# Reshaping a minibinder against a Nudix hydrolase domain

Our target is a Nudix hydrolase domain-containing protein from Actinomycetes.

Target sequence: MPDATERNLVRKVVGYVLRDDRLLVFTHDDVPLEEAGIQVPAGSIERGEEPRDAAAREVLEETGVETRVVKELGIEHYDISPSRPEIHERHFFQLEPADADLPERWAAGEFSPSGSGAGARWTCWWLPIEHGHVLSAGFGARLGQLDLGRG

Starting binder: MSEELIEKFRERAREEGREFVERYGLDPEKMERRVESLLELLRFLDPNESEGFYLIRKAFENLRPEEYKR

The predicted pose of the binder on its target:
């Protein structure tokens, strides 16, 4: 049987790191905001990796913040065909920082280019959760499931 | 960001908010507080004109009316 290249399921995680009713986000340093938007940590689940472990790993890789998962928020499917033959299975998680003593802003980026040169750079910061509706590309889809601890 | 630009953003955000309130029967005071909070975010991000209008559009496209009924 030939490969099922007609459509790929790509398993992704999306991490909502919450502290004091604020969401860990980042914005690209060199890309217009209307192109990249305000983003939350996200990435692919590796083979044999549990989704919750992938969420914490992607947060650490993309922001430098060590976290633990406190709640699974559900799964959303996002079909990006016909631009690519993929359906993204997004696993959403609520996480919290392992260390509450974090700065208001800090630099981060993608630091493992495969011989392609410079990676992407961005600035991490804390978005008040009431503004989560500004997240791009459907990444705000599970904000309503967060446990804010205020009732 | 210039005060002229923030006022353009304010006008657009208030227009969007009023339309949502009327369309879905929402609480106008909750919506006004949301608009002002969005403007505070825009001051922090310091976007140019097209970026700011994009963020305002995104904020209202993603808004769930149920959260503003009460």
């Amino acid at each position: 049987m030939p490969d099922a290249t007609e459509r790929n399921l790509v398993r992704k995680v999306v991490g909502y790191v919450l502290r004091d009713d604020r969401l860990l986000v980042f914005t690209h340093d060199d890309v217009p905001l209307e192109e990249a938007g305000i983003q939350v940590p996200a990435g692919s689940i590796e083979r044999g990796e549990e989704p919750r472990d992938a969420a914490a790993r992607e947060v650490l890789e993309e922001t430098g913040v060590e976290t633990r998962v406190v709640k699974e928020l559900g799964i959303e499917h996002y079909d990006i065909s016909p631009s690519r033959p993929e359906i993204h299975e997004r696993h959403f998680f609520q996480l919290e920082p392992a260390d509450a003593d974090l700065p208001e802003r800090w630099a981060a980026g993608e630091f493992s280019p495969s011989g392609s040169g410079a990676g992407a750079r961005w600035t991490c910061w804390w978005l008040p959760i009431e503004h989560g509706h500004v997240l791009s590309a459907g990444f705000g889809a599970r904000l309503g499931q967060l446990d804010l601890g205020r009732g | 960001m210039s005060e002229e630009l923030i006022e353009k953003f304010r006008e657009r955000a208030r227009e969007e908010g009023r339309e949502f309130v009327e369309r879905y029967g929402l609480d106008p005071e909750k919506m006004e507080r949301r608009v002002e909070s969005l403007l505070e975010l825009l001051r922090f991000l310091d976007p140019n004109e097209s970026e700011g209008f994009y963020l305002i559009r995104k904020a209202f496209e993603n808004l769930r009316p149920e959260e503003y009924k009460r």

Every structure and effect we will see comes from a prediction model, and no binding has been measured.

## K58T

We begin in the binder's third helix, where Lys58 rests against the target's Val134, and substitute threonine. The design ranks higher than the start and becomes the incumbent, the best so far, on which we build. Thr58 keeps Val134 and adds the target's Ser136. A short side chain with a methyl and a hydroxyl plausibly suits this partly polar patch better than a long, charged one.

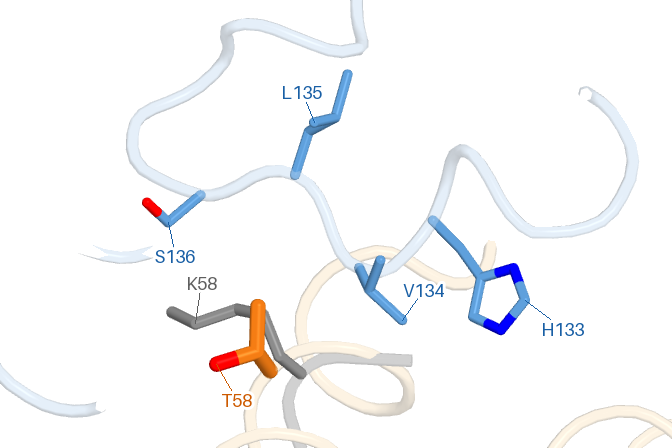
K58T near the target's Val134 and Ser136, with the old side chain gray, the new one orange and target residues blue. Here and below, any dashes link polar atoms that lie close in one sampled model; the discussion ignores those that don't recur across predictions.

## E51V and T58V

Now we place two valines. One replaces Glu51, which touches the target's Leu33 and sits near the like charge of its Glu34; the other replaces Thr58. The pair comes out far behind in the prediction, and we discard it.

Val51 still meets Leu33, but Val58 loses Ser136. The binder's Ser50 also loses its hydrogen bond to the target's Glu34, and its Tyr54 leaves Leu33. These losses may outweigh any relief of charge repulsion, though we cannot divide the blame.

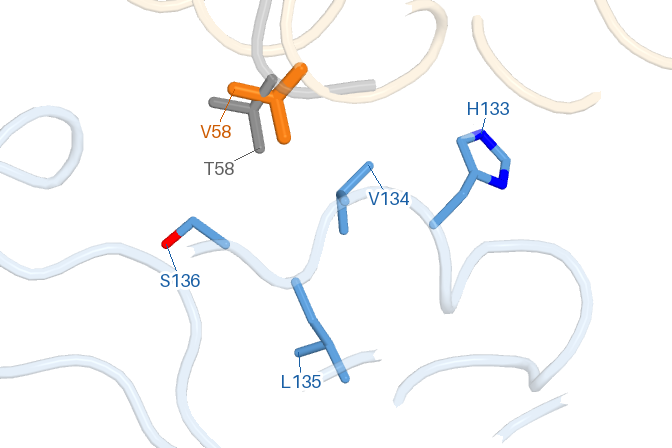
T58V beside the target's Val134 and Ser136.

## L55K

The binder's Leu55, also in the third helix, lies against the target's Leu33. With lysine here, the design is far less likely to bind, by the model, so leucine stays. No reliable placement on the target emerges. Presumably a charged group is a poor replacement in a contact between two hydrocarbon side chains.

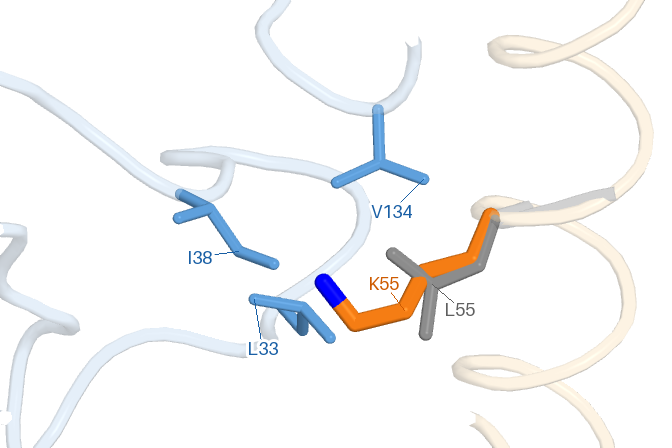
L55K laid onto the earlier design's pose, with the target's Leu33, Ile38 and Val134.

## R64L

Arg64 sits in a loop past the binder's third helix, without lasting contact with the target. Changing it to leucine leaves the rank about level, and the incumbent stands. Leucine finds no steady partner either, which probably explains the indifference.

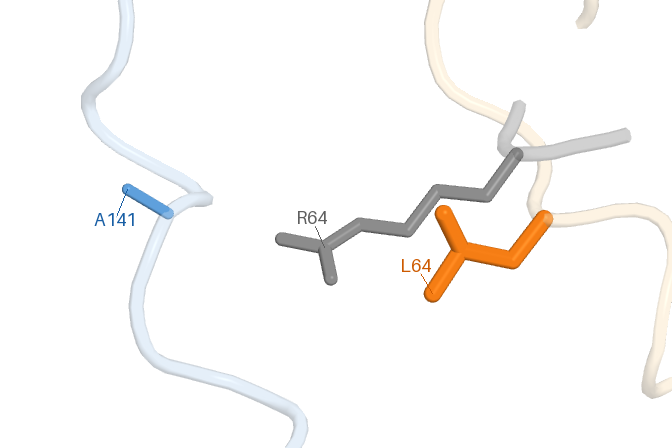
R64L with the target's Ala141.

## L55N

Back at Leu55, the partner of the target's Leu33, we try asparagine. This design ranks far lower and is dropped. Again the model cannot place the binder with confidence. Since asparagine is neutral, charge alone cannot explain both results: the position seems to need a hydrophobic side chain.

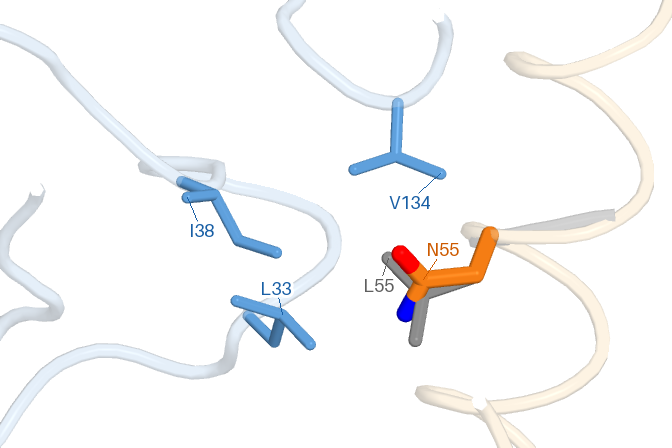
L55N laid onto the earlier design's pose, near the target's Leu33, Ile38 and Val134.

## S50K and E51G

Next are two neighbors in the third helix. Ser50, hydrogen-bonded to the target's Glu34, becomes lysine. Glu51, beside that same acid and touching Leu33, becomes glycine. Together they come out ahead in the prediction, and both enter the incumbent.

Lys50 lies along the target's Glu34, Gly51 only grazes it and Leu33, and the binder's Leu55 now reaches the target's Ile38. Removing a negative charge and adding a positive one should suit an acidic neighbor, and glycine may let the helix settle closer. We cannot credit either substitution separately.

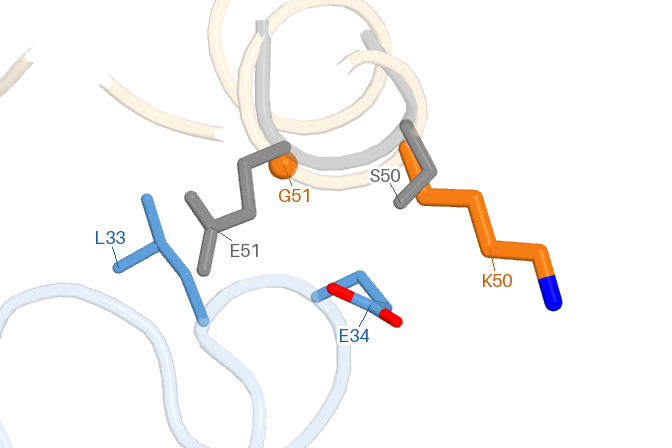
E51G and S50K facing the target's Leu33 and Glu34.

## G51N

What about asparagine in place of Gly51, which just brushes the target's Leu33 and Glu34? By the model, binding becomes far less likely, and we keep glycine.

Asn51 makes contact with Leu33, but farther along the helix, Tyr54 loses a hydrogen bond to the target's Ser136, Thr58 leaves that serine, and Ala59 leaves the target's His133. The helix as it now sits seems to have little room at 51, so one added side chain may disturb several turns.

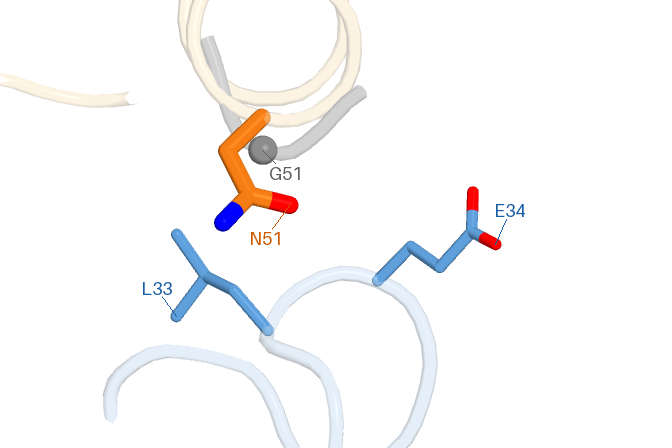
G51N next to the target's Leu33 and Glu34.

## R34E

We move to the binder's second helix, where Arg34 leans on the target's His133, and reverse its charge with glutamate. The design ranks higher and takes over as incumbent.

The binder's new Glu34 hydrogen-bonds to His133, although its Ser37 loses a hydrogen bond to the target's His131. A carboxylate is a good acceptor for a histidine NH, and that pairing may be worth more than the one surrendered.

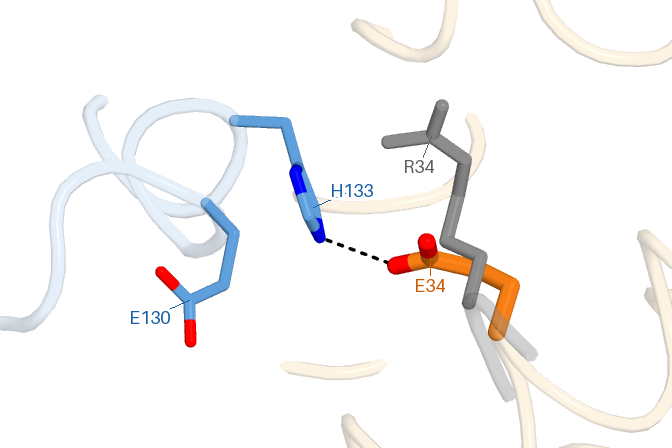
The binder's R34E with the target's Glu130 and His133.

## E34D, S37I, K50R and A59T

Here we change both contacting helices. In the second, the binder's Glu34, bonded to the target's His133, becomes aspartate, and Ser37, skimming His131, becomes isoleucine. In the third, Lys50, against the target's Glu34, becomes arginine, and Ala59, against His133, becomes threonine. The combination ranks lower, and none of it is kept.

Ile37 settles against His131, and Arg50 forms a salt bridge with the target's Glu34. But Asp34 has no steady partner, perhaps being too short, and Thr59 only skims the target's His133 and Val134. The weaker hold around His133 may outweigh the gains.

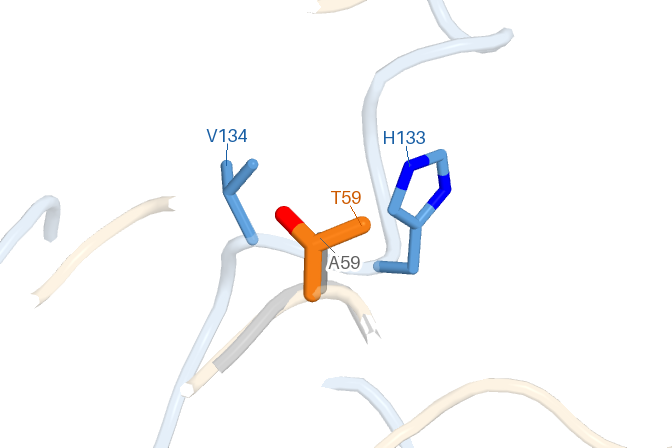
A59T near the target's His133 and Val134.

## A59Y and L63N

The binder's Ala59 and its loop residue Leu63 both touch the target's His133. We substitute tyrosine and asparagine, respectively. The prediction puts this design far behind, so the incumbent stays.

Yet Tyr59 meets His133 and Val134, and Asn63 hydrogen-bonds to His133. The binder's Ser37 even bonds to the target's His131, and its Leu41 reaches the target's Trp125. These contacts do not explain the drop: a busier interface need not rank higher.

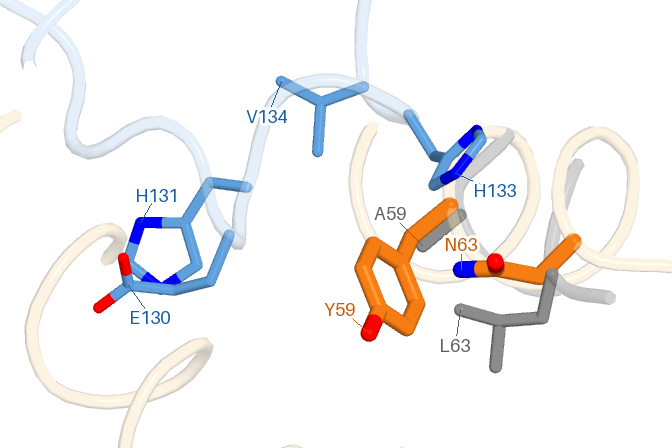
A59Y and L63N among the target's Glu130, His131, His133 and Val134.

## F9L, R43K, P47V and R64K

These substitutions are scattered over the binder. Phe9 in the first helix, Arg43 in the second and Arg64 in a loop have no steady target partners, while Pro47, in another loop, grazes the target's Leu33. The resulting design is more likely to bind, by the model, and all four pass into the incumbent.

Val47 grazes Leu33 just as proline did, and the others still make no lasting contact. The contacts leave the gain unexplained; an effect on the binder's own fold is only a guess.

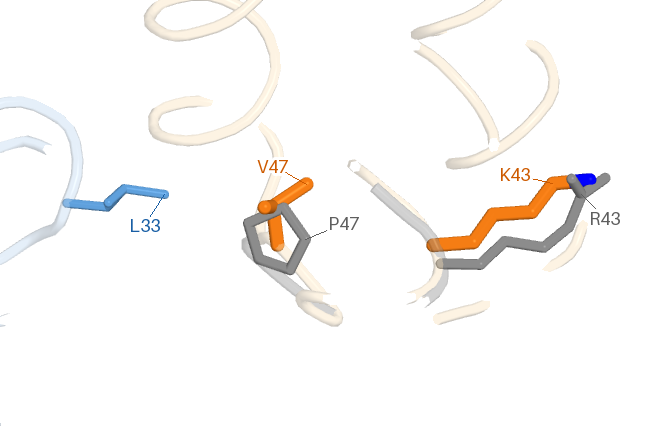
P47V and R43K with the target's Leu33.

## G52V, T58K, N62F and L63F

We put valine at Gly52, which has no steady target contact, and lysine at Thr58, which meets the target's Val134 and Ser136. Phenylalanines replace Asn62, hydrogen-bonded to the backbone of the target's His133 and Leu135, and Leu63, which touches His133. The design ranks far lower and is set aside.

The model finds no dependable arrangement for the complex. Phenylalanine cannot make asparagine's side-chain hydrogen bonds, and all four replacements add bulk, but no single cause is isolated.

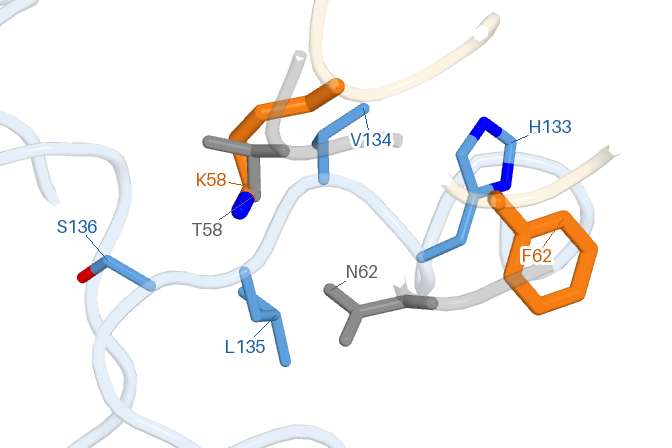
T58K and N62F beside the target's His133, Val134, Leu135 and Ser136.

## G51Y and T58A

Gly51, in faint contact with the target's Leu33 and Glu34, becomes tyrosine, while Thr58, against Val134 and Ser136, shrinks to alanine. This pair comes out far behind in the prediction, and neither is retained. The binder's position is now uncertain. Crowding at 51 would fit the asparagine result, though trimming position 58 may contribute.

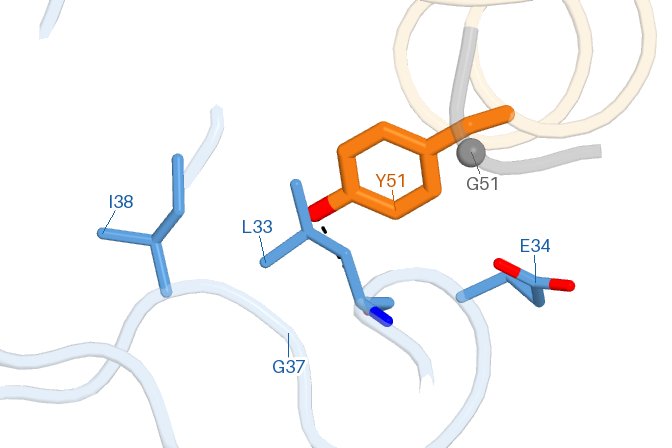
G51Y with the target's Leu33, Glu34, Gly37 and Ile38.

## L55R and A59S

We substitute arginine for Leu55, now lying against the target's Leu33 and Ile38, and serine for Ala59, against His133. The model makes this design far less likely to bind, and the incumbent holds. No convincing docked structure appears. Arginine is the natural suspect, since lysine and asparagine at 55 each did the same alone, but serine is not cleared.

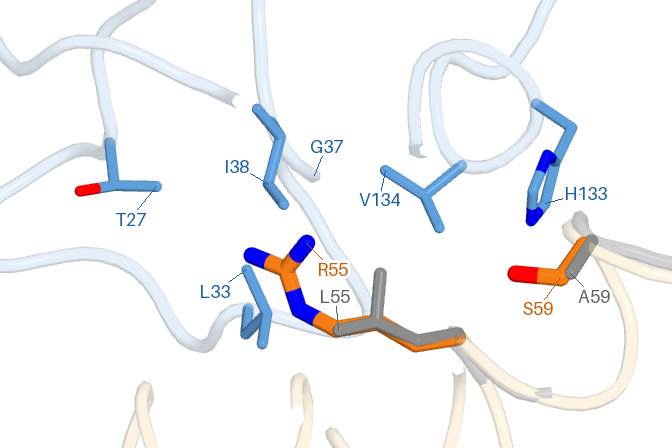
L55R and A59S laid onto the earlier design's pose, near the target's Leu33, Ile38, His133 and Val134.

## L63M

In the binder's loop, Leu63 rests against the target's His133, and we try methionine. The prediction is roughly a tie, so we stay with leucine. Met63 keeps the histidine contact, while the binder's Leu41 trades the target's Val134 for Trp125. Either hydrophobic side chain apparently serves here.

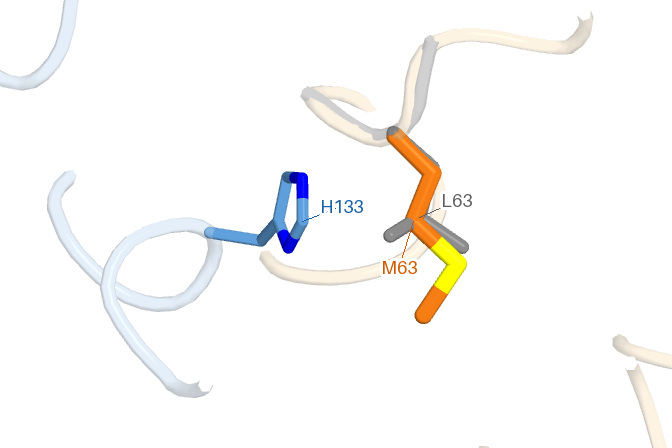
L63M beside the target's His133.

## F44I

Phe44, in the binder's second helix, lies against the target's Trp125. With isoleucine there, the design ranks about the same and does not displace the incumbent. Ile44 has no steady target contact, so the aromatic pairing seems to contribute little, perhaps because the binder's Leu45 also covers that tryptophan.

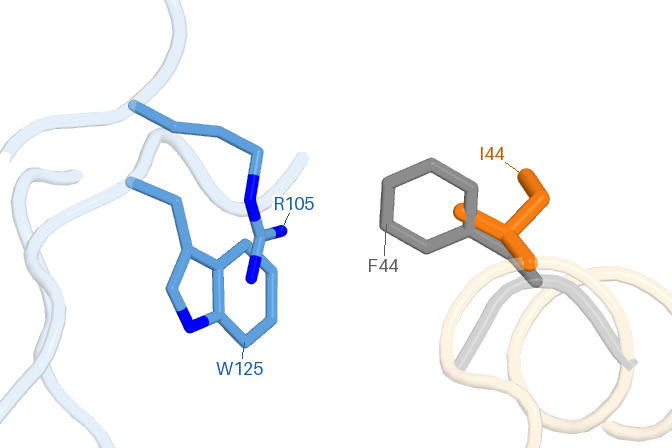
F44I with the target's Arg105 and Trp125.

## T58K

Now we restore the original lysine, on its own, in place of Thr58, the partner of the target's Val134 and Ser136. The design comes out behind in the prediction, and threonine remains.

This time Lys58 reaches both residues. The binder's Ser37 also bonds to the target's His131, and its Leu41 gains Trp125. So merely touching Ser136 cannot explain threonine's advantage; its compact shape or lack of charge may matter more.

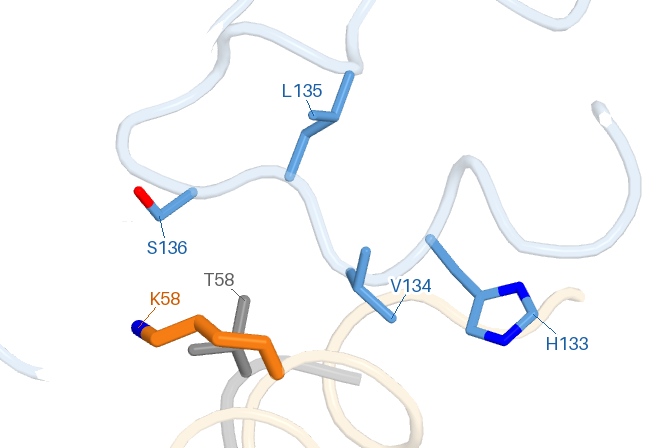
T58K near the target's Val134 and Ser136.

## E34I and L41F

In the binder's second helix, isoleucine replaces Glu34, which hydrogen-bonds to the target's His133, and phenylalanine replaces Leu41, nestled among the target's Leu127, His131 and Val134. Binding is less likely, by the model, and we keep neither.

Phe41 retains leucine's partners, but Ile34 has no lasting contact, and the binder's Phe44 leaves the target's Trp125. Since F44I gave up that tryptophan at little cost, the missing hydrogen bond is the likelier explanation, though the bulkier ring could also matter.

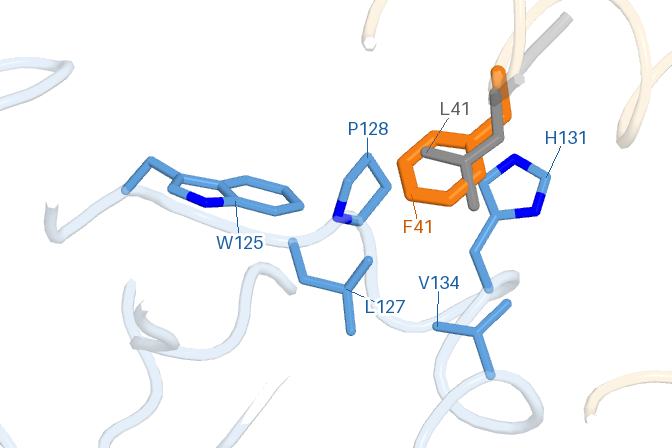
L41F among the target's Trp125, Leu127, His131 and Val134.

## L45V, T58V, A59T and N62M

Valines replace Leu45, against the target's Trp125, and Thr58, against Val134 and Ser136. Threonine replaces Ala59, beside His133, and methionine replaces Asn62, bonded to the backbone of His133 and Leu135. This design ranks far lower, leaving the incumbent unchanged.

Val45 keeps Trp125, and Thr59 gains a hydrogen bond to His133. However, Val58 loses Ser136, and Met62 touches His133 without the backbone bonds. Elsewhere, the binder's Ser37 bonds to the target's His131 and Leu41 swaps Val134 for Trp125, while the binder's Glu34 loses its bond to His133 and Tyr54 leaves the target's Gly37. The lost polar anchors plausibly dominate, but we cannot separate the four effects.

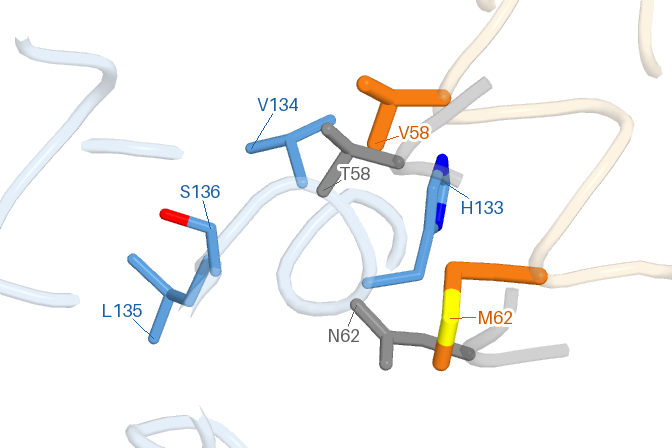
T58V and N62M with the target's His133, Val134, Leu135 and Ser136.

## The resulting binder

The best design overall carries F9L, R34E, R43K, P47V, S50K, E51G, K58T and R64K. It ranks far higher than the start, and the model is confident of its interface.

Final binder: MSEELIEKLRERAREEGREFVERYGLDPEKMEREVESLLELLKFLDVNEKGGFYLIRTAFENLKPEEYKR

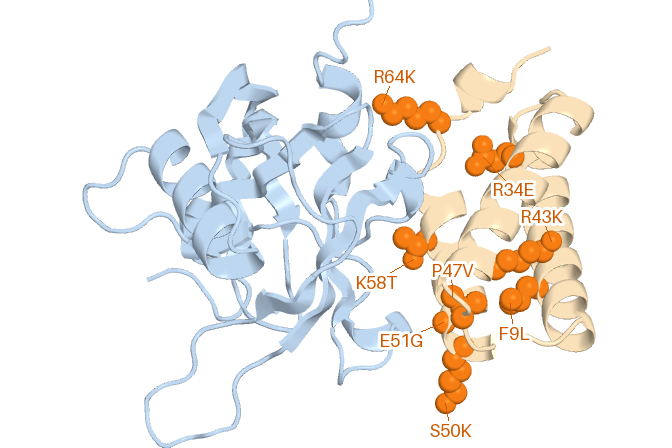
The whole final complex, with the target pale blue, the binder pale orange and side chains that differ from the start as orange spheres.

## What this target wants

Around the target's Leu33, Glu34 and Ile38, the predictions favor a close-fitting third helix, with leucine at binder position 55, glycine at 51 and, in combination with that glycine, lysine at 50. They argue most strongly against polar or charged residues at 55 and against adding a side chain back at 51.

Along the target's His133 to Ser136, they favor well-placed polar groups on the binder: glutamate at 34 for the histidine, threonine rather than lysine at 58, and Tyr54 and Asn62 bonding to Ser136 and the backbone, respectively. Ala59 and a leucine or methionine at 63 flank the histidine. Replacements at 59 and 62 always ranked lower, though only ever alongside other substitutions.

The binder's Leu41 and Leu45 provide hydrophobic cover for the target's Leu127, His131, Val134 and Trp125, while position 44 appears more forgiving. Throughout, the predictions favor preserving this fit over adding bulk or collecting extra contacts.